Side-chain requirements for a nanobody against a bacterial CENP-V/GFA domain-containing protein

The site on this bacterial CENP-V/GFA domain-containing protein posed a mixed chemical problem. Its strands and loops presented aromatic and aliphatic side chains alongside charges of both signs, so a binder had to cover nonpolar surface while accommodating polar groups that are costly to remove from water.

Target sequence: MNIHGHCHCGAIRFTALIDPAKVFACHCTDCQMMSGAPFRAVVPVAAGDFELTGTPKVYVKTAQSGNRRAQGFCGDCGTPIYATSAENPAFYGLRLGCIDERAQLAPSKQVWLQSAMPWLHGLGDVPGTAGQ

Starting nanobody (VHH, 124 residues): EVQLVESGGGLVRAGGSLRLSCAASLRTDDIFILLMGWFRQDPGKEREFVAAITDTGGRTSYPDSVKGRFTISKDNARNAVYLQMNNLKPEDTAVYYCAVVVFDIAKFEEYTYWGQGTQVTVSS

Folding the sequences together gives this model.
């Protein structure tokens, strides 16, 4: 499946060839914090299938395993774009919210359920407004 | 977490063809295949890259030494990768290793797994 994405201001743009069956949600606390959302929806892609224009700002953090994680985001508008390994990346974990085709990319798997927000499964029962 | 089974090696005359196969068995559902490929190694030398294909099949890669002679392909249903080797030369004699790069979604880590190797011998 070919996809297209961009940050909110458009300074960063990307294309990828992805497998929609591999979309996943991560409920770990780092994912919650770095996404600014109750979980992070991730579209994985091999580095060879991913092309990006623009220059993301990069935040590198050391995981408990000792591996360095790189978080790419737009330095102008703050939009998170991807996560990857800081060294010799073989893949990119794309942020679902930046992808134009995101309505077709429902997660098929979840990880770190032990830290998932307990109220997530009840969102369908919360009163809503169709617009505005 | 990944088990690789290679087959298809053997003895062939120069100019001949062989097809290598590698099937991957994933022992957990927290792992995605990103990339599959082949390397080769002569005794006393470092492993040499031969071919790679992305999990989507959207991109293949070859060094100049095999480009036009070798073709990598995959079967997604079987998690299998194949190397069609045509117009074989004596310098293609080596142990050929299947390699799989995976992504562990729970650990957010990439790992490479290697097969046991299969011998390819090309006689003059």

All structures and outcomes here were computational predictions, not measurements. Residues were numbered sequentially along each chain, without an antibody numbering scheme.

In the starting model, the binder's CDR1 lay against target K22, P44, A46 and F91, while CDR2 made polar contacts with target K22, D49 and E51. CDR3 covered target F24, F91 and V111 and formed a salt bridge with target R69. In each round, a script mutated the best binder so far, termed the incumbent.

1. In silico, the D30N variant's affinity was on par with that of the starting design. In CDR1, D30 had only grazed target K109 and V111, and the neutral amide kept a marginal contact with V111. The charge apparently contributed little, and the mutation was not retained.

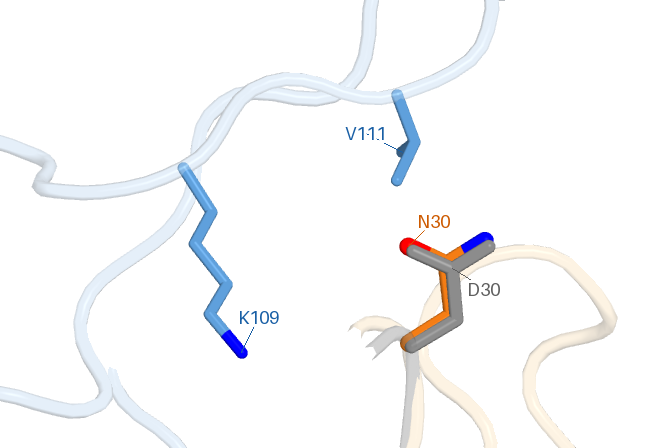
D30N is shown with target K109 and V111, with the old side chain in gray, the new one in orange and target residues in blue. Dashes in these pictures mark polar contacts in a single prediction; a bond that most other predictions lack is treated as absent in the text.

2. With K107R, predicted binding came out about equal to the incumbent's. Both residues at this CDR3 position hydrogen-bonded to target R69 through the backbone, which an exchange of basic side chains need not disturb. K107 stayed.

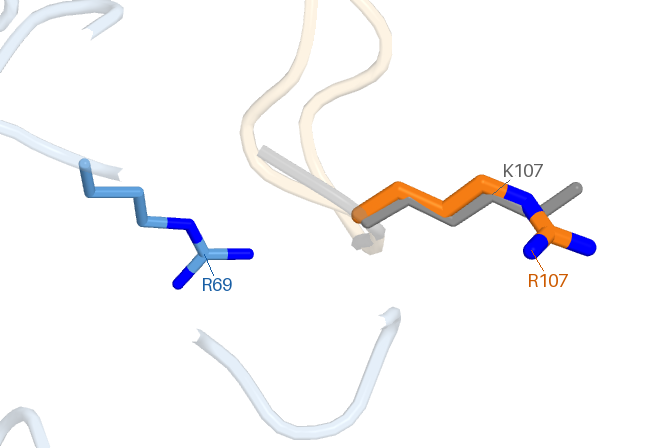
K107R is shown with target R69.

3. The complex carrying D29Y+I105T+E110Y was predicted to be as stable as before. In CDR1, Y29 gained a backbone hydrogen bond to target K109. In CDR3, the smaller T105 kept target F24 but lost K109 and V111, while Y110 added packing against target S85 and moved its hydrogen bond from the backbone of A90 to that of N88. CDR2 contacts also rearranged. Gains may have offset losses, and the set was not adopted.

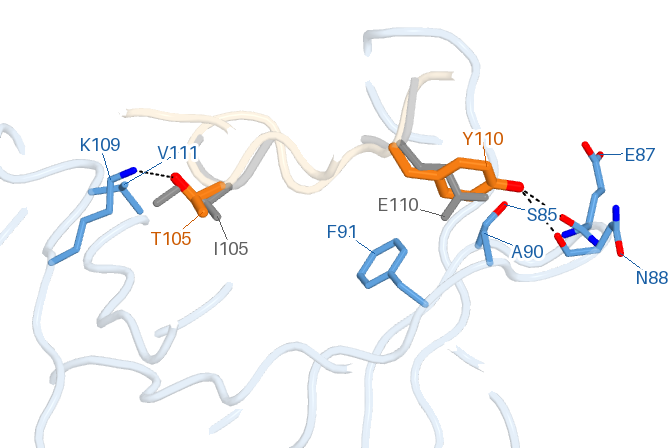
E110Y and I105T are shown with target residues including S85, N88, A90, F91, K109 and V111.

4. The computed effect of F32D+F103Y+E110M was a large reduction in target engagement. Previously, F32 in CDR1 had rested against target K22 and P44, F103 in CDR3 against target F24 and F91, and E110 had hydrogen-bonded to the target's A90 backbone. The variant could not be placed reliably, so its contacts were unknown. Introducing a charge or hydroxyl into nonpolar packing was a plausible cost, but no single mutation could be blamed. All were discarded.

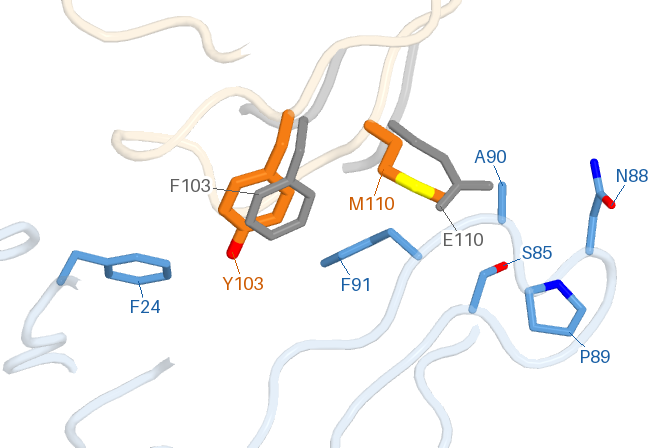
E110M and F103Y are shown with target F24, S85, N88, P89, A90 and F91.

5. The modelled affinity of L34S+A106S+F108R declined relative to the incumbent. In CDR1, S34 kept target A46 but lost F91, while S106 in CDR3 preserved the backbone hydrogen bond to target W112. Binder F108 had packed against target R69, A83 and F91; arginine gave up these contacts and brought a positive charge near target R40. Lost packing and repulsion probably contributed, although their effects were not separated. The incumbent stood.

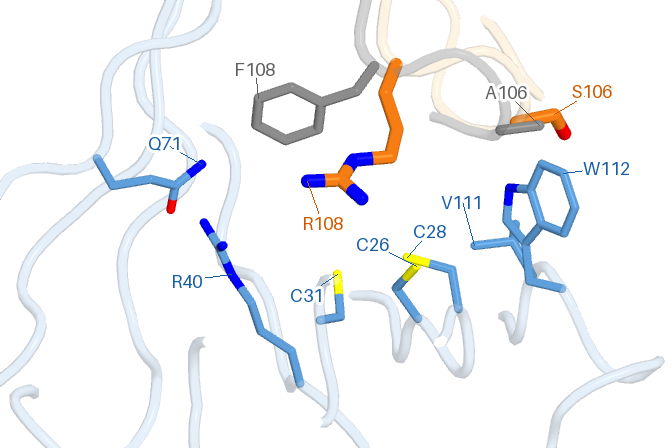
F108R and A106S are shown with target residues including C26, R40, V111 and W112.

6. With F108W, computed binding was about equal to the incumbent's. The larger ring kept target A83 and F91 and reached F24 and V42, while a backbone hydrogen bond replaced the packing against target R69. This region seemed to have room for a bigger nonpolar group without rewarding it, and the mutation was not kept.

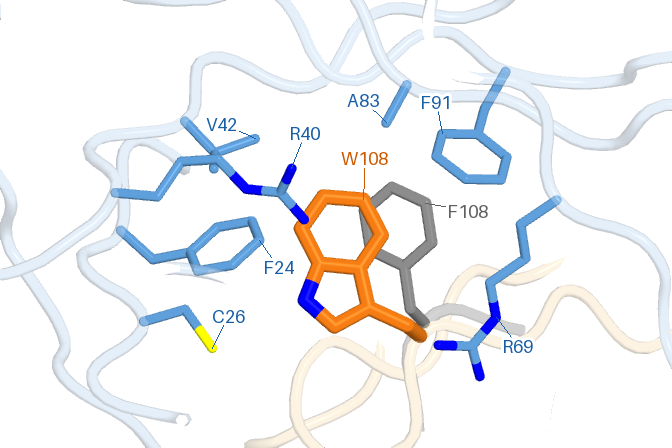
F108W is shown with target residues including F24, V42, R69, A83 and F91.

7. After D29E, the complex was expected to be as stable as before. Binder D29 had scarcely reached target K109, whereas the longer glutamate formed a salt bridge and a backbone hydrogen bond with it. Competition from water may have left these contacts with little net value. D29 remained.

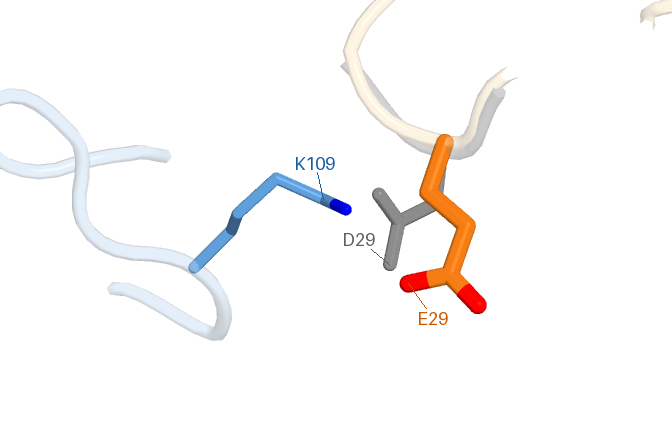
D29E is shown with target K109.

8. A106W left predicted target engagement comparable to the incumbent's. Tryptophan preserved the backbone hydrogen bond to target W112 and added packing against V111 and W112. The contacts did not explain why the extra packing brought no benefit, and A106 was kept.

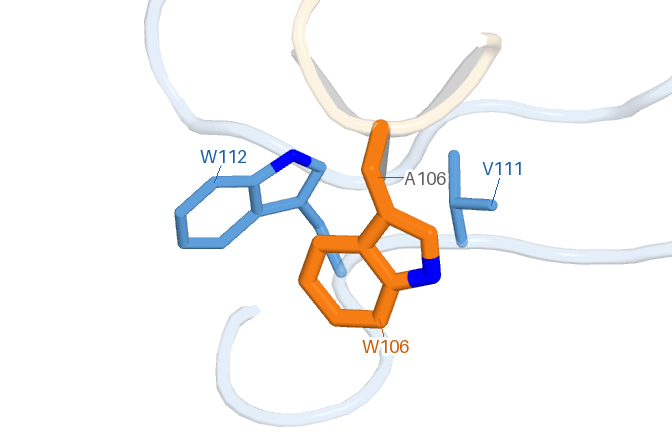
A106W is shown with target V111 and W112.

9. In silico, the L34I variant's affinity improved over the incumbent's. This CDR1 residue stayed against target F91 and exchanged target A46 for A90. Isoleucine branches closer to the backbone than leucine and may have fitted this nonpolar surface better, even though binder D55 now lay near the like-charged target D49. The variant became the incumbent.

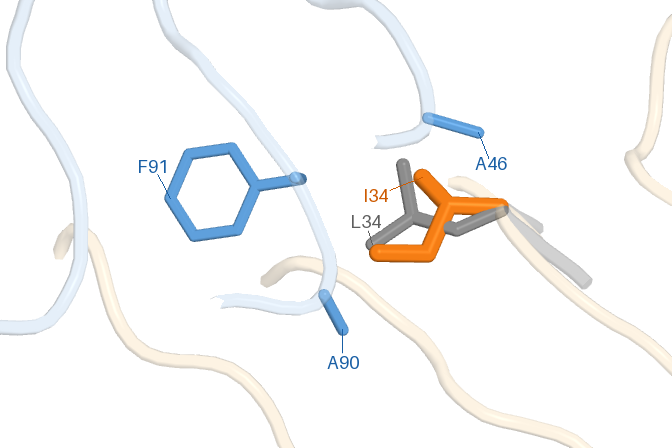
L34I is shown with target A46, A90 and F91.

10. With F32Y, predicted binding came out stronger than for the incumbent. Tyrosine lay against target K22 and P44 just as phenylalanine had, so the contacts did not account for the gain. A hydroxyl added to the same ring may have suited the partly polar surroundings of the lysine. F32Y was carried forward with L34I.

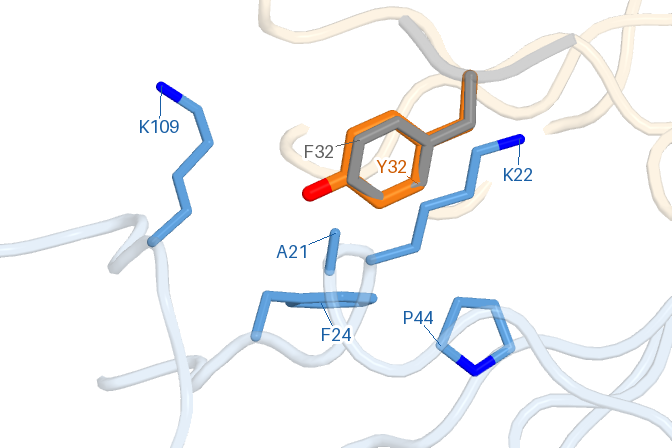
F32Y is shown with target A21, K22, F24, P44 and K109.

11. Once the binder acquired R59Y+I105K+E109D, the modelled complex was far less stable. In CDR2, Y59 still touched target G48 but lost the hydrogen bond to its backbone and the salt bridge to target E51. In CDR3, K105 lost target V111 while remaining against F24 and K109, plausibly poor neighbours for a positive charge. The shorter D109 retained target N67 but lost the S65 hydrogen bond and R69 salt bridge. Other contacts shifted too, and the loss could not be assigned to one mutation. The set was rejected.

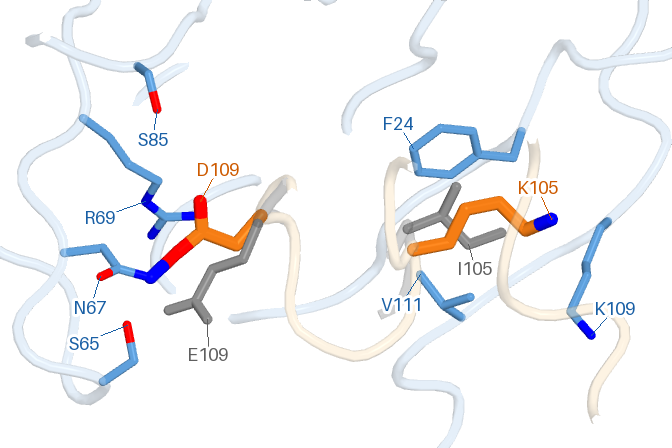
E109D and I105K are shown with target residues including F24, S65, N67, R69, K109 and V111.

12. D30N, applied to the updated incumbent, gave comparable computed engagement. Binder D30 now formed a salt bridge with target K109, whereas asparagine only brushed K109 and V111. Binder D29 gained a backbone hydrogen bond to that lysine. Either this compensated or the salt bridge was worth little, and D30 stayed.

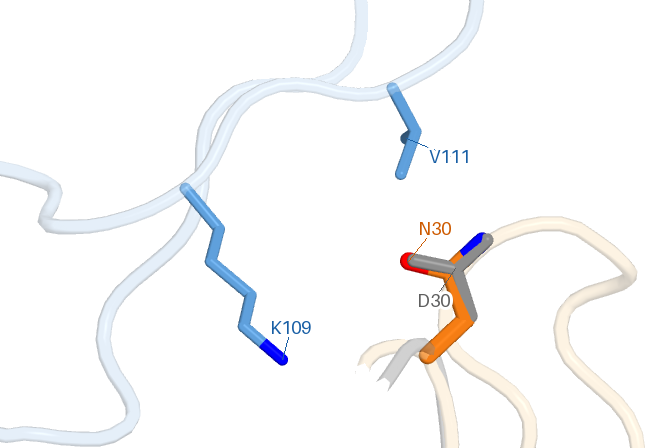
D30N is shown beside target K109 and V111.

13. The predicted affinity of F108M+E109W+E110A improved over the incumbent's. The flexible M108 left target R69, A83 and F91 for F24, C26, V42 and V111. W109 exchanged glutamate's hydrogen bonds and salt bridge for packing against target R69, T84, S85 and F91, while A110 kept only target F91.

The binder also shifted on the site. Its Y32 moved from target P44 to F24, its I33 and I34 lost target K22 and A90 respectively, and its G57 gained a backbone hydrogen bond to target D49. Broader nonpolar coverage with fewer carboxylates to desolvate may have explained the gain, but the credit belonged to the set. All three mutations were carried forward.

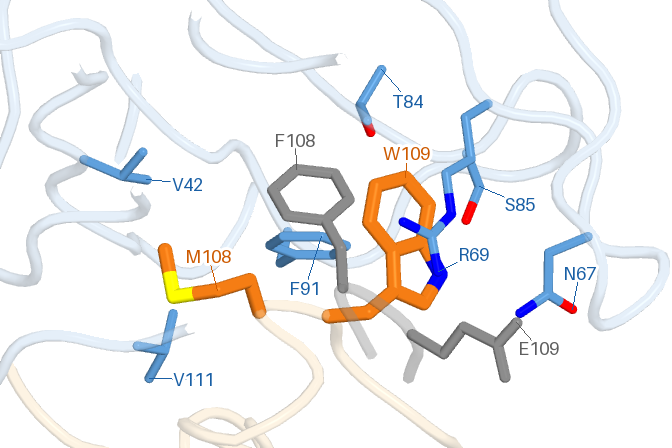
E109W and F108M are shown with target V42, N67, R69, T84, S85, F91 and V111.

14. With R59T, modelled binding came out about equal to the incumbent's. In the shifted pose, binder R59 leaned on target L17 and no longer paired with E51. Threonine instead touched target G48 and hydrogen-bonded to D49, apparently an even trade. R59 was retained.

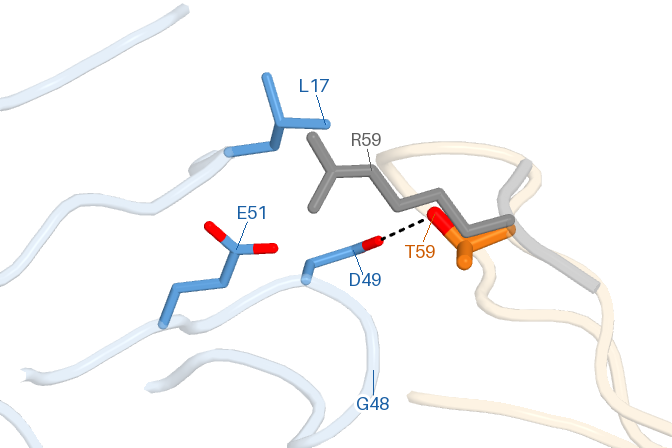
R59T is shown with target L17, G48, D49 and E51.

15. The complex carrying T54V was predicted to be less stable. In CDR2, T54 had packed against target A46, G48 and D49 and hydrogen-bonded to D49. Valine kept only A46, and binder G57 also lost its bond to D49. Because valine is similar in size but lacks the hydroxyl, that group probably helped secure the loop. A salt bridge gained between binder D55 and target K22 did not make up the loss, and the mutation was rejected.

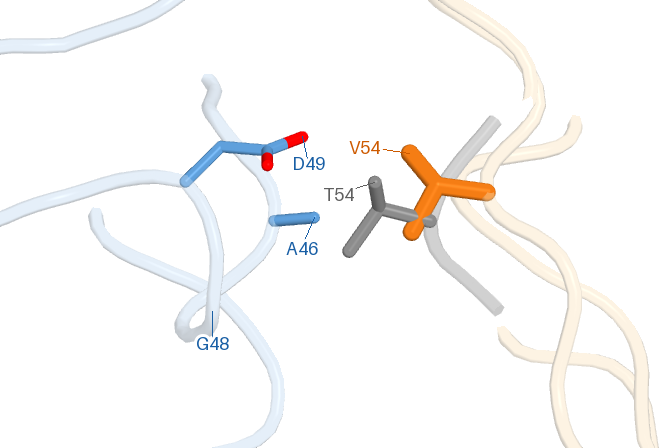
T54V is shown with target A46, G48 and D49.

16. G57E reduced computed target engagement relative to the incumbent. Glutamate at this CDR2 position reached target L17 but lost glycine's backbone hydrogen bond to target D49. That bond may have required a conformation easier for glycine to adopt, or the added charge may have been unwelcome near an acidic loop. G57 stayed.

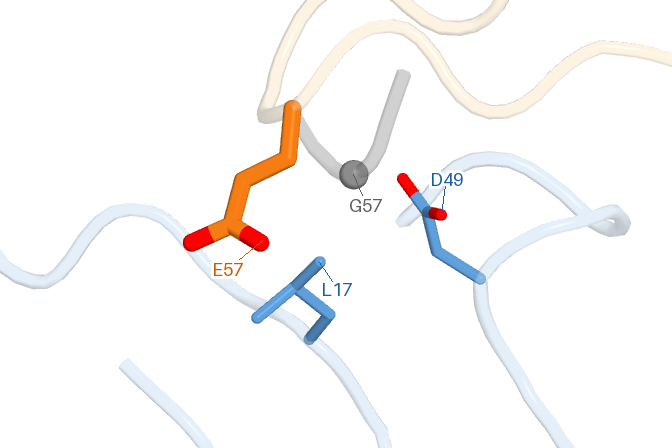
G57E is shown with target L17 and D49.

The best design overall came from round 13 and carried F32Y+L34I+F108M+E109W+E110A. Its predicted binding was far better than that of the starting nanobody, and its interface was modelled with confidence.

Final sequence: EVQLVESGGGLVRAGGSLRLSCAASLRTDDIYIILMGWFRQDPGKEREFVAAITDTGGRTSYPDSVKGRFTISKDNARNAVYLQMNNLKPEDTAVYYCAVVVFDIAKMWAYTYWGQGTQVTVSS

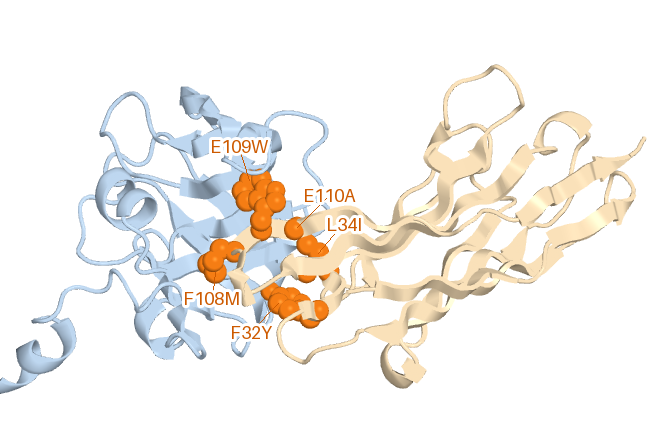
The whole final complex is shown with the target in pale blue, the binder in pale orange and the side chains that differ from the start as orange spheres.

Overall, the predictions favored a binder that covered the nonpolar surface around target F24, V42, F91 and V111. CDR3 supplied most of this coverage through aromatic F103, aliphatic I105 and a combination tested only together: flexible M108, aromatic W109 and small A110. In CDR1, tyrosine at 32 and isoleucine at 34 each improved predicted binding as a single mutation. In CDR2, the models favored hydrogen bonding to target D49, with a hydroxyl at binder position 54 and glycine at 57.

The predictions disfavored valine at 54 and glutamate at 57. They also argued against charges at binder packing positions 32, 105 and 108, although that evidence came only from combined mutations. Single substitutions at binder positions 29, 30, 59, 106 and 107 made little difference, and neither an added salt bridge to target K109 nor extra aromatic bulk alone was enough to strengthen predicted binding.